An isoleucine on a strand stands out in this site on an ABM domain-containing protein from Clostridium: together with a nearby leucine, it offers hydrophobic surface among many charged and polar residues. The binder is an antibody Fv. Each structure and verdict here comes from computation, and none has been measured.

Target: MIIITAKSIVKQDKIDEFINLAKELVKKSVKESGCISYNLYQDINYENMFTFIEEWESKKAIKSHNDSDHFKTIVPELEKLREKSADINLYKKI

Starting Fv: VH: QVQLQESGPELVKPGASVKISCKASGYNINDNKMSWVKQSNGKSLEWIGIIYPEYGIINYNQKFKGKATLTVDQASSTAYMQLNSLTSEDSAVYYCVRTDTKKNNQIYWGQGTTLTVSS VL: DIVLTQSPSSIYASLGERVTLTCKASQDIGGYLNWFQQKPGKSPKTLIYRTSNLADGVPSRFSGGGSGQDYSLTISSLEFEDIGIYYCLQDKGMTFTFGGGTRLEIK

Computed backbone of the complex, before any changes:
């Protein structure tokens, strides 16, 4: 089991647009084979800060996700709405 | 483990594209994160992006989105960076940099690829 | 983005002296701090990785330390071959950022 966290700092005037696109990404990603969970969280203190927390069964599942049509369609649009590069971290359960 | 070998120097015309390769024998690219760095005039260092081939994850410096494309060929353990729509401002030395995830993230630099864009 | 501030911008020191360079991060980087040296016309060479680990083939007179936001590189006894520019580099997460460099020259 592999956990990915992807933190985004969103342009202040693009928050609603980000949420709408990100929810579509979540909806499609949770249906993928090997996706254990895929959720979007908003920072309690900073309304423009969000984190995707993803759980995957395998490296293969992650690769399939990154090659998916919904990832290739939605993620580039999400990137345009961020102020800077995403903060991405990977974890394994010990 | 041997040094990273980048493809040789490039002289290209404005508007063209170039693809720089980065490889070493005896390493598995899946044990590494591969980064690319631009150095202008022997001074300014700018991170372009990073690819983690084991997971298929890519992260770009926002400044280089649309300019640079990072890929890997896992079968040959070769990393690539393509630069598009070249201008004189893209003239620089480009380094590939590997972070060995099996050796406590020790960082290794390529020899650099000099790119010259001239009319 | 994480900002790295190196100081001093240049050092002018004698052979055999102890030299210390510092690198301050704009936030806690959890020890993901590296040091590299670059000589004119040459590719960079990693000296220290993950705060204090000596890279392969690097002389033991080089050492690194620090935690959180504050990091240092020390040369215990300066030699002529140590002339060059020294950079810090953070690699926390899936990003790189660089310090502005410290030029080391010998009297």
């Amino acid at each position: 089991m592999i956990i990915i966290t992807a933190k985004s700092i969103v342009k202040q005037d693009k928050i609603d647009e980000f949420i709408n696109l990100a929810k579509e990404l979540v909806k499609k990603s949770v249906k993928e084979s090997g996706c254990i969970s895929y959720n979007l969280y908003q920072d309690i203190n900073y309304e423009n800060m969000f984190t995707f927390i993803e759980e995957w069964e395998s490296k293969k599942a992650i690769k399939s996700h990154n090659d998916s049509d919904h990832f290739k369609t939605i993620v580039p649009e999400l990137e345009k709405l961020r102020e800077k590069s995403a903060d991405i971290n990977l974890y394994k359960k010990i | 483990q041997v040094q990273l070998q980048e493809s040789g120097p490039e002289l290209v015309k404005p508007g063209a594209s170039v693809k720089i390769s980065c490889k070493a024998s005896g390493y598995n690219i899946n044990d590494n994160k591969m980064s690319w760095v631009k150095q202008s005039n022997g001074k300014s260092l700018e991170w372009i992006g990073i690819i983690y081939p084991e997971y298929g994850i890519i992260n770009y410096n926002q400044k280089f989105k649309g300019k640079a494309t990072l890929t890997v060929d896992q079968a040959s353990s070769t990393a690539y960076m393509q630069l598009n729509s070249l201008t004189s401002e893209d003239s620089a030395v480009y380094y590939c940099v590997r972070t060995d995830t099996k050796k406590n993230n020790q960082i290794y630099w390529g020899q650099g690829t000099t790119l010259t864009v001239s009319s | 983005d994480i900002v790295l501030t190196q100081s001093p911008s240049s050092i002018y020191a004698s052979l055999g002296e102890r030299v210390t360079l510092t690198c301050k991060a704009s936030q806690d980087i959890g020890g993901y701090l590296n040091w590299f040296q670059q000589k004119p016309g040459k590719s960079p060479k990693t000296l220290i990785y993950r705060t204090s680990n000596l890279a392969d083939g690097v002389p033991s007179r080089f050492s690194g330390g620090g935690s959180g936001q504050d990091y240092s590189l020390t040369i215990s006894s300066l030699e002529f071959e140590d002339i060059g520019i020294y950079y810090c580099l953070q690699d926390k997460g899936m990003t790189f950022t660089f310090g502005g460099g410290t030029r080391l020259e010998i009297k």

Heavy-chain residues carry the prefix H:, light-chain residues L:, and target residues none. Numbering is sequential along each chain. Each design is built from and compared with the baseline, the best design so far. At first this is the starting Fv, which has no reliable pose on the target.

## Design 1

What does H:K103G/L:G30R do, removing a positive charge from CDR-H3 and adding one to CDR-L1, where neither old residue has known contacts?

Prediction: A loss. The Fv still has no dependable placement, so contacts cannot explain the result.

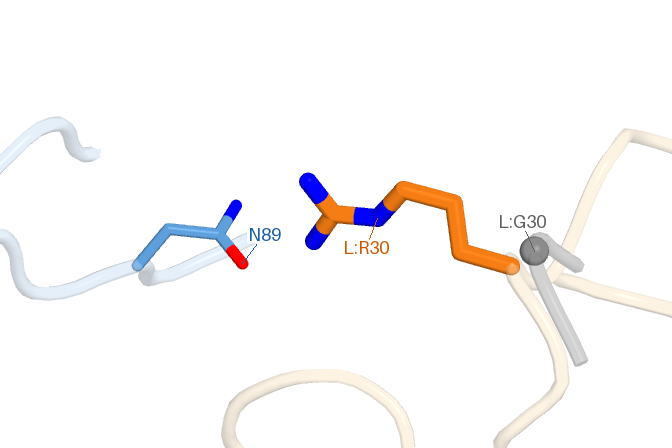
L:G30R near target N89, with the old side chain gray, the new one orange and target residues blue. In every panel, a dashed line is a polar contact in that particular model; only those that persist from model to model count as bonds in the text.

## Design 2

How does H:G56D/H:N59I fare, putting an acid and a hydrophobic side chain at CDR-H2 positions with no established partners?

Prediction: The pair is deleterious. The pose stays uncertain, leaving the cause open.

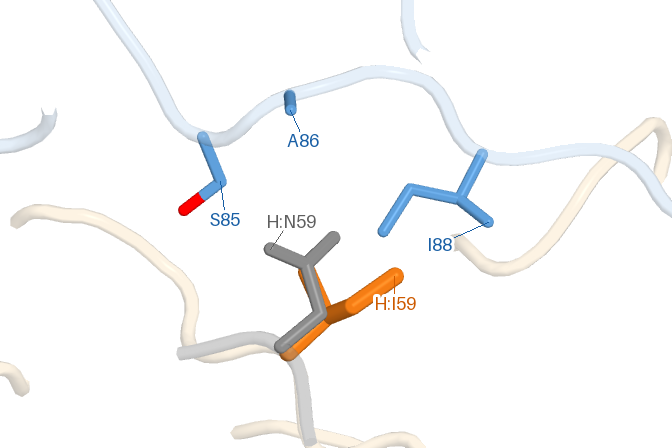
H:N59I with target S85, A86 and I88.

## Design 3

H:P53Q/L:M94Y replaces a CDR-H2 proline and puts an aromatic ring in CDR-L3. Neither old residue has known contacts. What follows?

Prediction: This is a loss, again without a trustworthy interface to interpret.

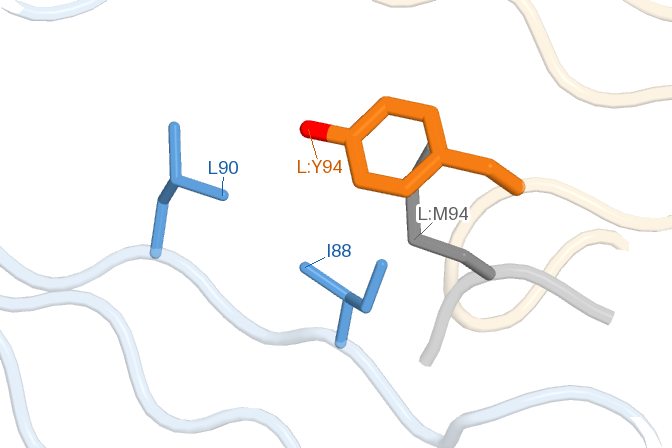
L:M94Y with target I88 and L90.

## Design 4

What comes of H:P53S/H:I57V, which swaps that proline for serine and shortens a CDR-H2 isoleucine, both without defined partners?

Prediction: The changes are deleterious. No clear pose emerges, and the starting Fv remains the baseline.

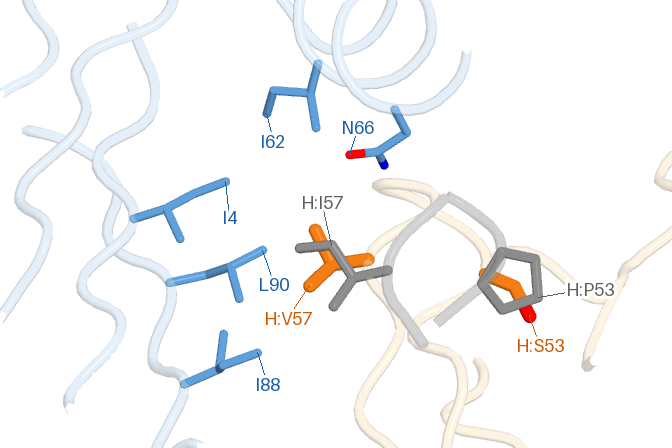
H:I57V and H:P53S with target I4, I62, N66, I88 and L90.

## Design 5

H:Y55V/L:M94F takes a ring out of CDR-H2 and adds one to CDR-L3, at positions with no established contacts. How does it compare?

Prediction: A gain, and both changes enter the baseline. The Fv now has a defined pose. H:V55 rests against K59 and I62 on a target helix, and its backbone hydrogen-bonds to N66. L:F94 lies against the strand residues I88 and L90.

Valine plausibly fits between isoleucine and the hydrocarbon stem of lysine, while phenylalanine covers the hydrophobic strand surface. The share due to each change is unknown.

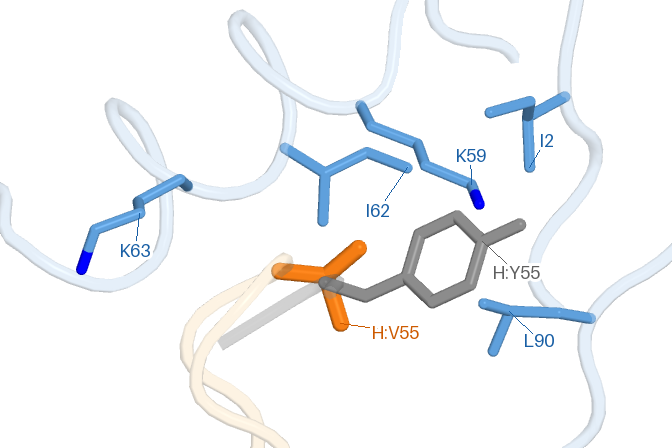
H:Y55V with target I2, K59, I62, K63 and L90.

## Design 6

H:V55 sits against K59 and I62, and H:I57 against I88 and L90. What happens when H:V55F/H:I57V enlarges the first and trims the second?

Prediction: A large loss, with no reliable pose left. The ring may crowd the helix, or the shorter valine may cover the strand less well.

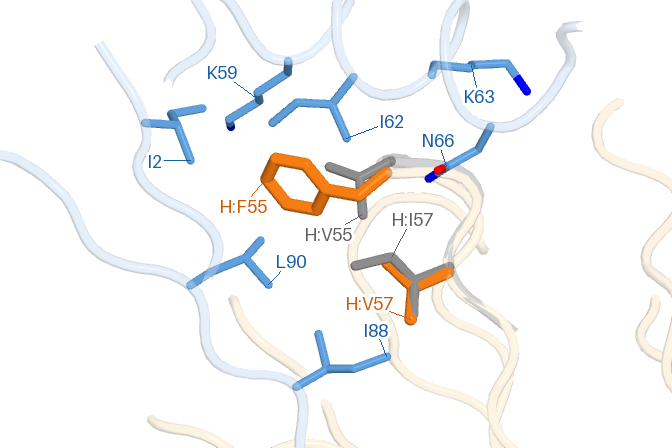
H:V55F and H:I57V with target I2, K59, I62, K63, N66, I88 and L90.

## Design 7

H:I57 contacts I88 and L90, while H:N59 hydrogen-bonds to the backbone of A86. What is the effect of H:I57Y/H:N59E?

Prediction: The pair is strongly deleterious, and the placement becomes uncertain. Tyrosine may be too bulky for the isoleucine's space. Glutamate is also longer than asparagine and lacks its side-chain hydrogen-bond donor.

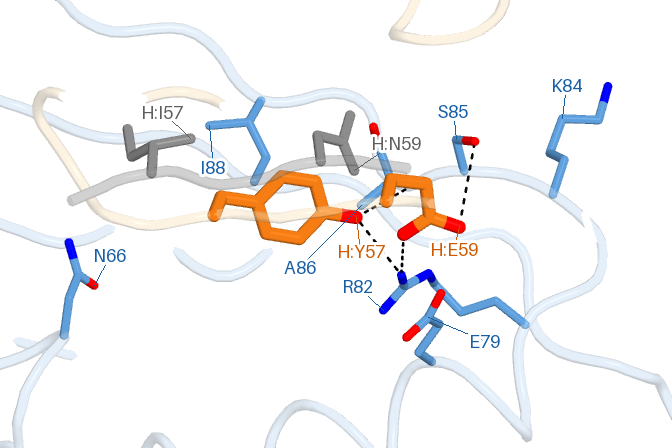
H:I57Y and H:N59E with target N66, E79, R82, K84, S85, A86 and I88.

## Design 8

H:Y52 only grazes K59, whereas H:V55 nestles against K59 and I62. How does H:Y52G/H:V55I do?

Prediction: It brings a loss, and the pose is no longer dependable. Isoleucine's extra carbon may not fit, or removing the ring at H:52 may deprive the loop of support.

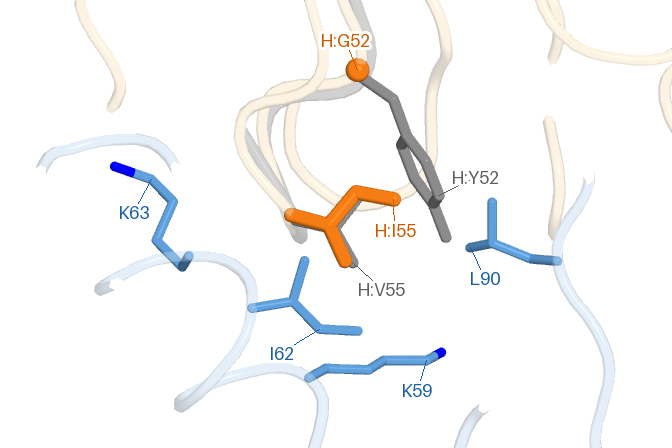
H:V55I and H:Y52G with target K59, I62, K63 and L90.

## Design 9

What about H:V55A/L:G93E, which shrinks the valine lying on K59 and I62 and adds an acid where glycine brushes I88 and N89?

Prediction: The loss is large, and no clear pose survives. Alanine offers less hydrophobic surface, and glutamate could place a bulky charge beside I88. Either may be responsible.

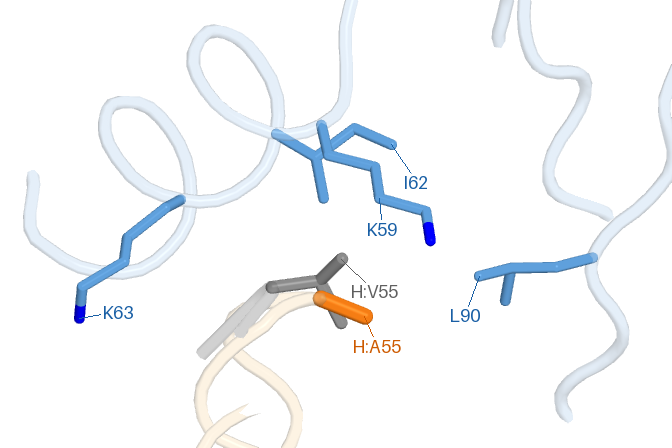
H:V55A laid onto the baseline pose, with target K59, I62, K63 and L90.

## Design 10

H:G56 lightly touches N66, and L:I29 in CDR-L1 has no lasting target contact. Where does H:G56S/L:I29V lead?

Prediction: The pair is beneficial and joins the baseline. H:S56 hydrogen-bonds to K63 and D67, while L:V29 still has no steady partner. A hydroxyl can both accept and donate hydrogen bonds, which suits neighboring lysine and aspartate. Serine is therefore the likelier contributor, though it is not tested alone.

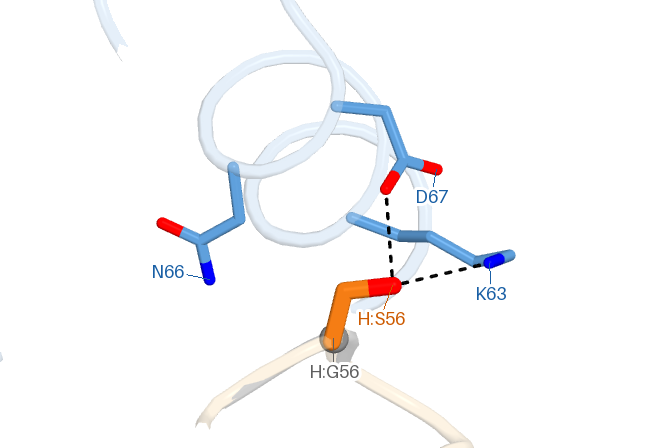
H:G56S with target K63, N66 and D67.

## Design 11

H:N59 bonds to the backbone of A86, and L:K92 skims N89. What results from two threonines, H:N59T/L:K92T?

Prediction: A loss, although the pose holds. H:T59 gives up the A86 bond and only brushes I88, while L:T92 keeps the faint N89 contact. Nearby, H:Q62 trades its hydrogen bond to the R82 backbone for one to the S85 backbone. Threonine is probably too short to stand in for asparagine's amide.

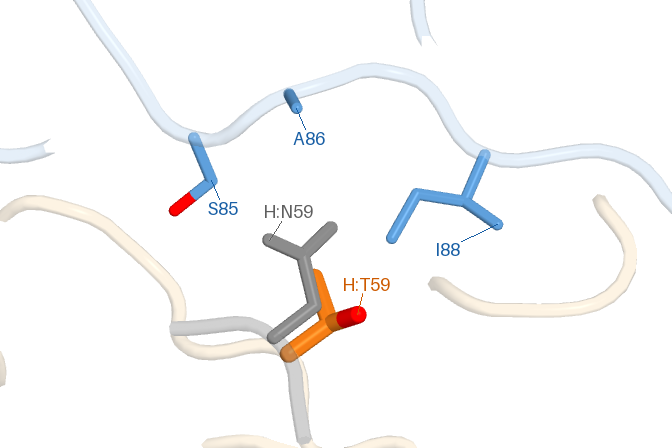
H:N59T with target S85, A86 and I88.

## Design 12

H:Y52 has slight contact with K59, and L:F94 covers I88 and L90. What if H:Y52Q/L:F94N turns both rings into amides?

Prediction: These changes are strongly deleterious, leaving the Fv without a credible placement. Small, polar asparagine is a poor match for the hydrophobic strand surface, and losing the H:52 ring may add to the cost.

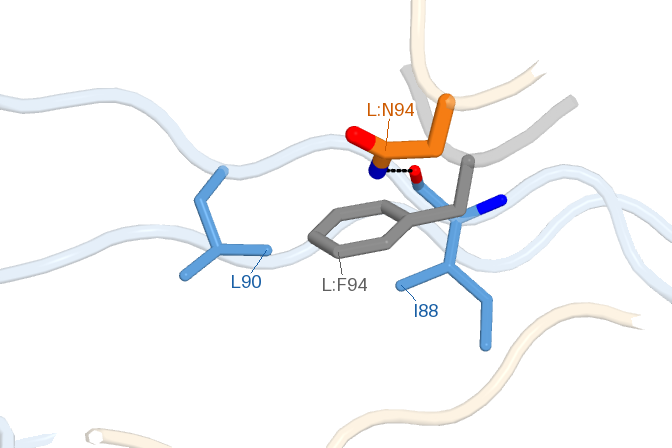
L:F94N with target I88 and L90.

## Design 13

H:P53 grazes K63, and H:V55 leans on K59 and I62. How does the loop respond to H:P53Q/H:V55G?

Prediction: With a large loss and an unresolved pose. Glycine removes the side chain that meets the helix. Together with the loss of proline, it may also make CDR-H2 too flexible.

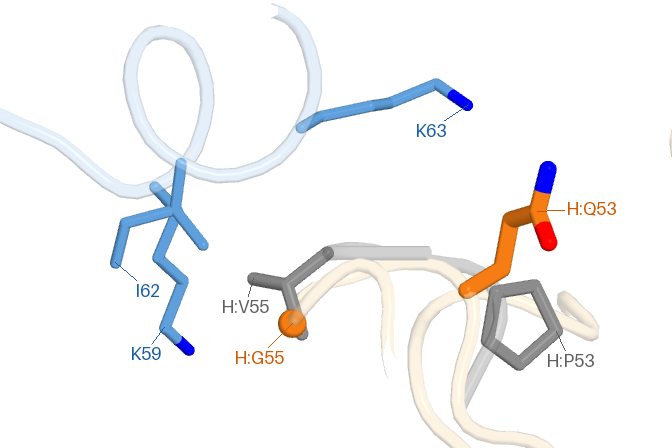
H:V55G and H:P53Q laid onto the baseline pose, with target K59, I62 and K63.

## Design 14

What does H:P53V/L:G93Y do, given that the proline only just reaches K63 and the glycine only just reaches I88 and N89?

Prediction: The result is a large loss, with no firm pose. Such light contacts do not explain it. Proline and glycine may be shaping their loops, or tyrosine may lack room beside the strand.

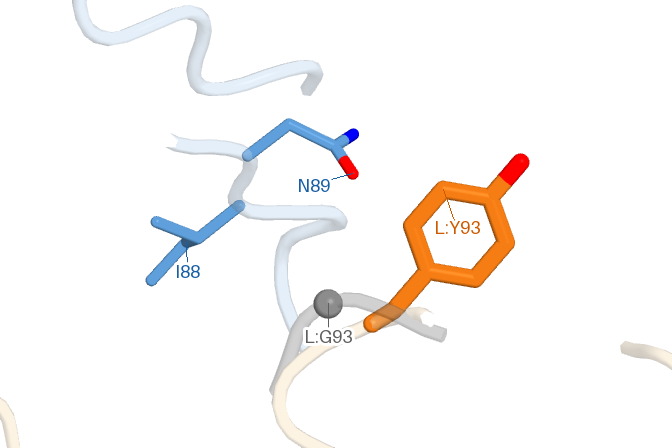
L:G93Y with target I88 and N89.

## Design 15

H:Y52 brushes K59, and L:T95 brushes A86. What is the outcome when H:Y52F/L:T95I removes a hydroxyl from each?

Prediction: A gain, so both changes are carried forward. H:F52 has no steady target contact, and L:I95 lightly touches S85 and A86. These contacts say little about the cause. Phenylalanine does keep the ring that glycine and glutamine lack, which may support the loop.

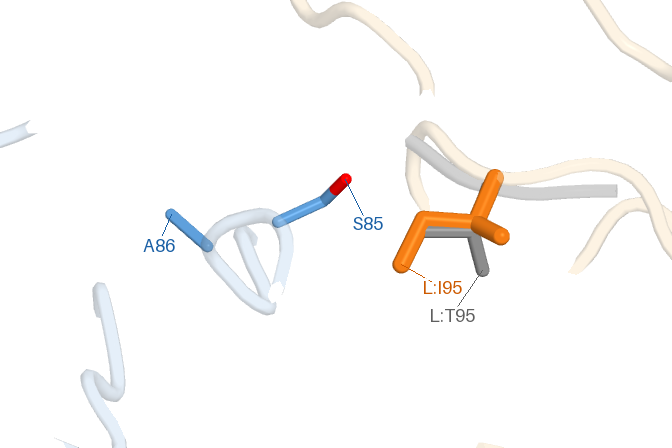
L:T95I with target S85 and A86.

## Design 16

H:S56 hydrogen-bonds to K63 and D67, and H:N59 to the A86 backbone. How does H:S56R/H:N59T compare?

Prediction: It is strongly deleterious, and the pose is lost. Design 11 keeps a pose with H:T59, which points toward the arginine, though the backgrounds differ. Its long, positive side chain may crowd the helix or repel K63.

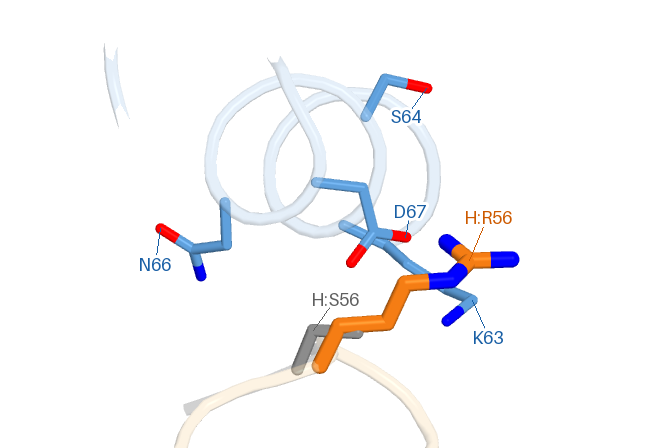
H:S56R laid onto the baseline pose, with target K63, S64, N66 and D67.

## The best design

Design 15 is the best overall, combining H:Y52F/H:Y55V/H:G56S with L:I29V/L:M94F/L:T95I. It is a large predicted gain over the start, with a moderately confident interface.

Final Fv: VH: QVQLQESGPELVKPGASVKISCKASGYNINDNKMSWVKQSNGKSLEWIGIIFPEVSIINYNQKFKGKATLTVDQASSTAYMQLNSLTSEDSAVYYCVRTDTKKNNQIYWGQGTTLTVSS VL: DIVLTQSPSSIYASLGERVTLTCKASQDVGGYLNWFQQKPGKSPKTLIYRTSNLADGVPSRFSGGGSGQDYSLTISSLEFEDIGIYYCLQDKGFIFTFGGGTRLEIK

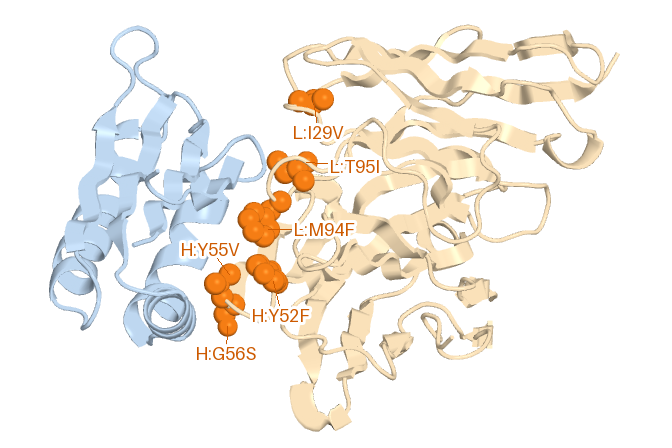
The final complex, with the target pale blue, the binder pale orange and side chains that differ from the start as orange spheres.

## What the target wants

The predictions favor an interface carried mainly by CDR-H2, the adjoining framework and L:F94. Because all changes come in pairs, single-position preferences are inferences.

On the strand, I88 and L90 call for hydrophobic cover, supplied by H:I57 and L:F94. On the helix, the predictions favor a compact, branched H:V55 against K59 and I62, with its backbone bonded to N66. Beside it, H:E54 forms a salt bridge with K59, and the small hydroxyl side chain of H:S56 serves K63 and D67.

The target loop offers polar partners. The amide of H:N59 bonds to the A86 backbone, H:Q62 bonds to the R82 backbone, and the backbones of H:Y60 and H:Q62 bond to S85. H:K65 forms a salt bridge with E79, though it also sits near the like charge of R82. H:E54 and these framework residues are never varied, so their importance is untested.

The predictions favor keeping a ring at H:52, proline at H:53, asparagine at H:59 and glycine at L:93. They argue against larger or smaller residues at H:55 and H:57, charged ones at H:56, and a small polar residue at L:94.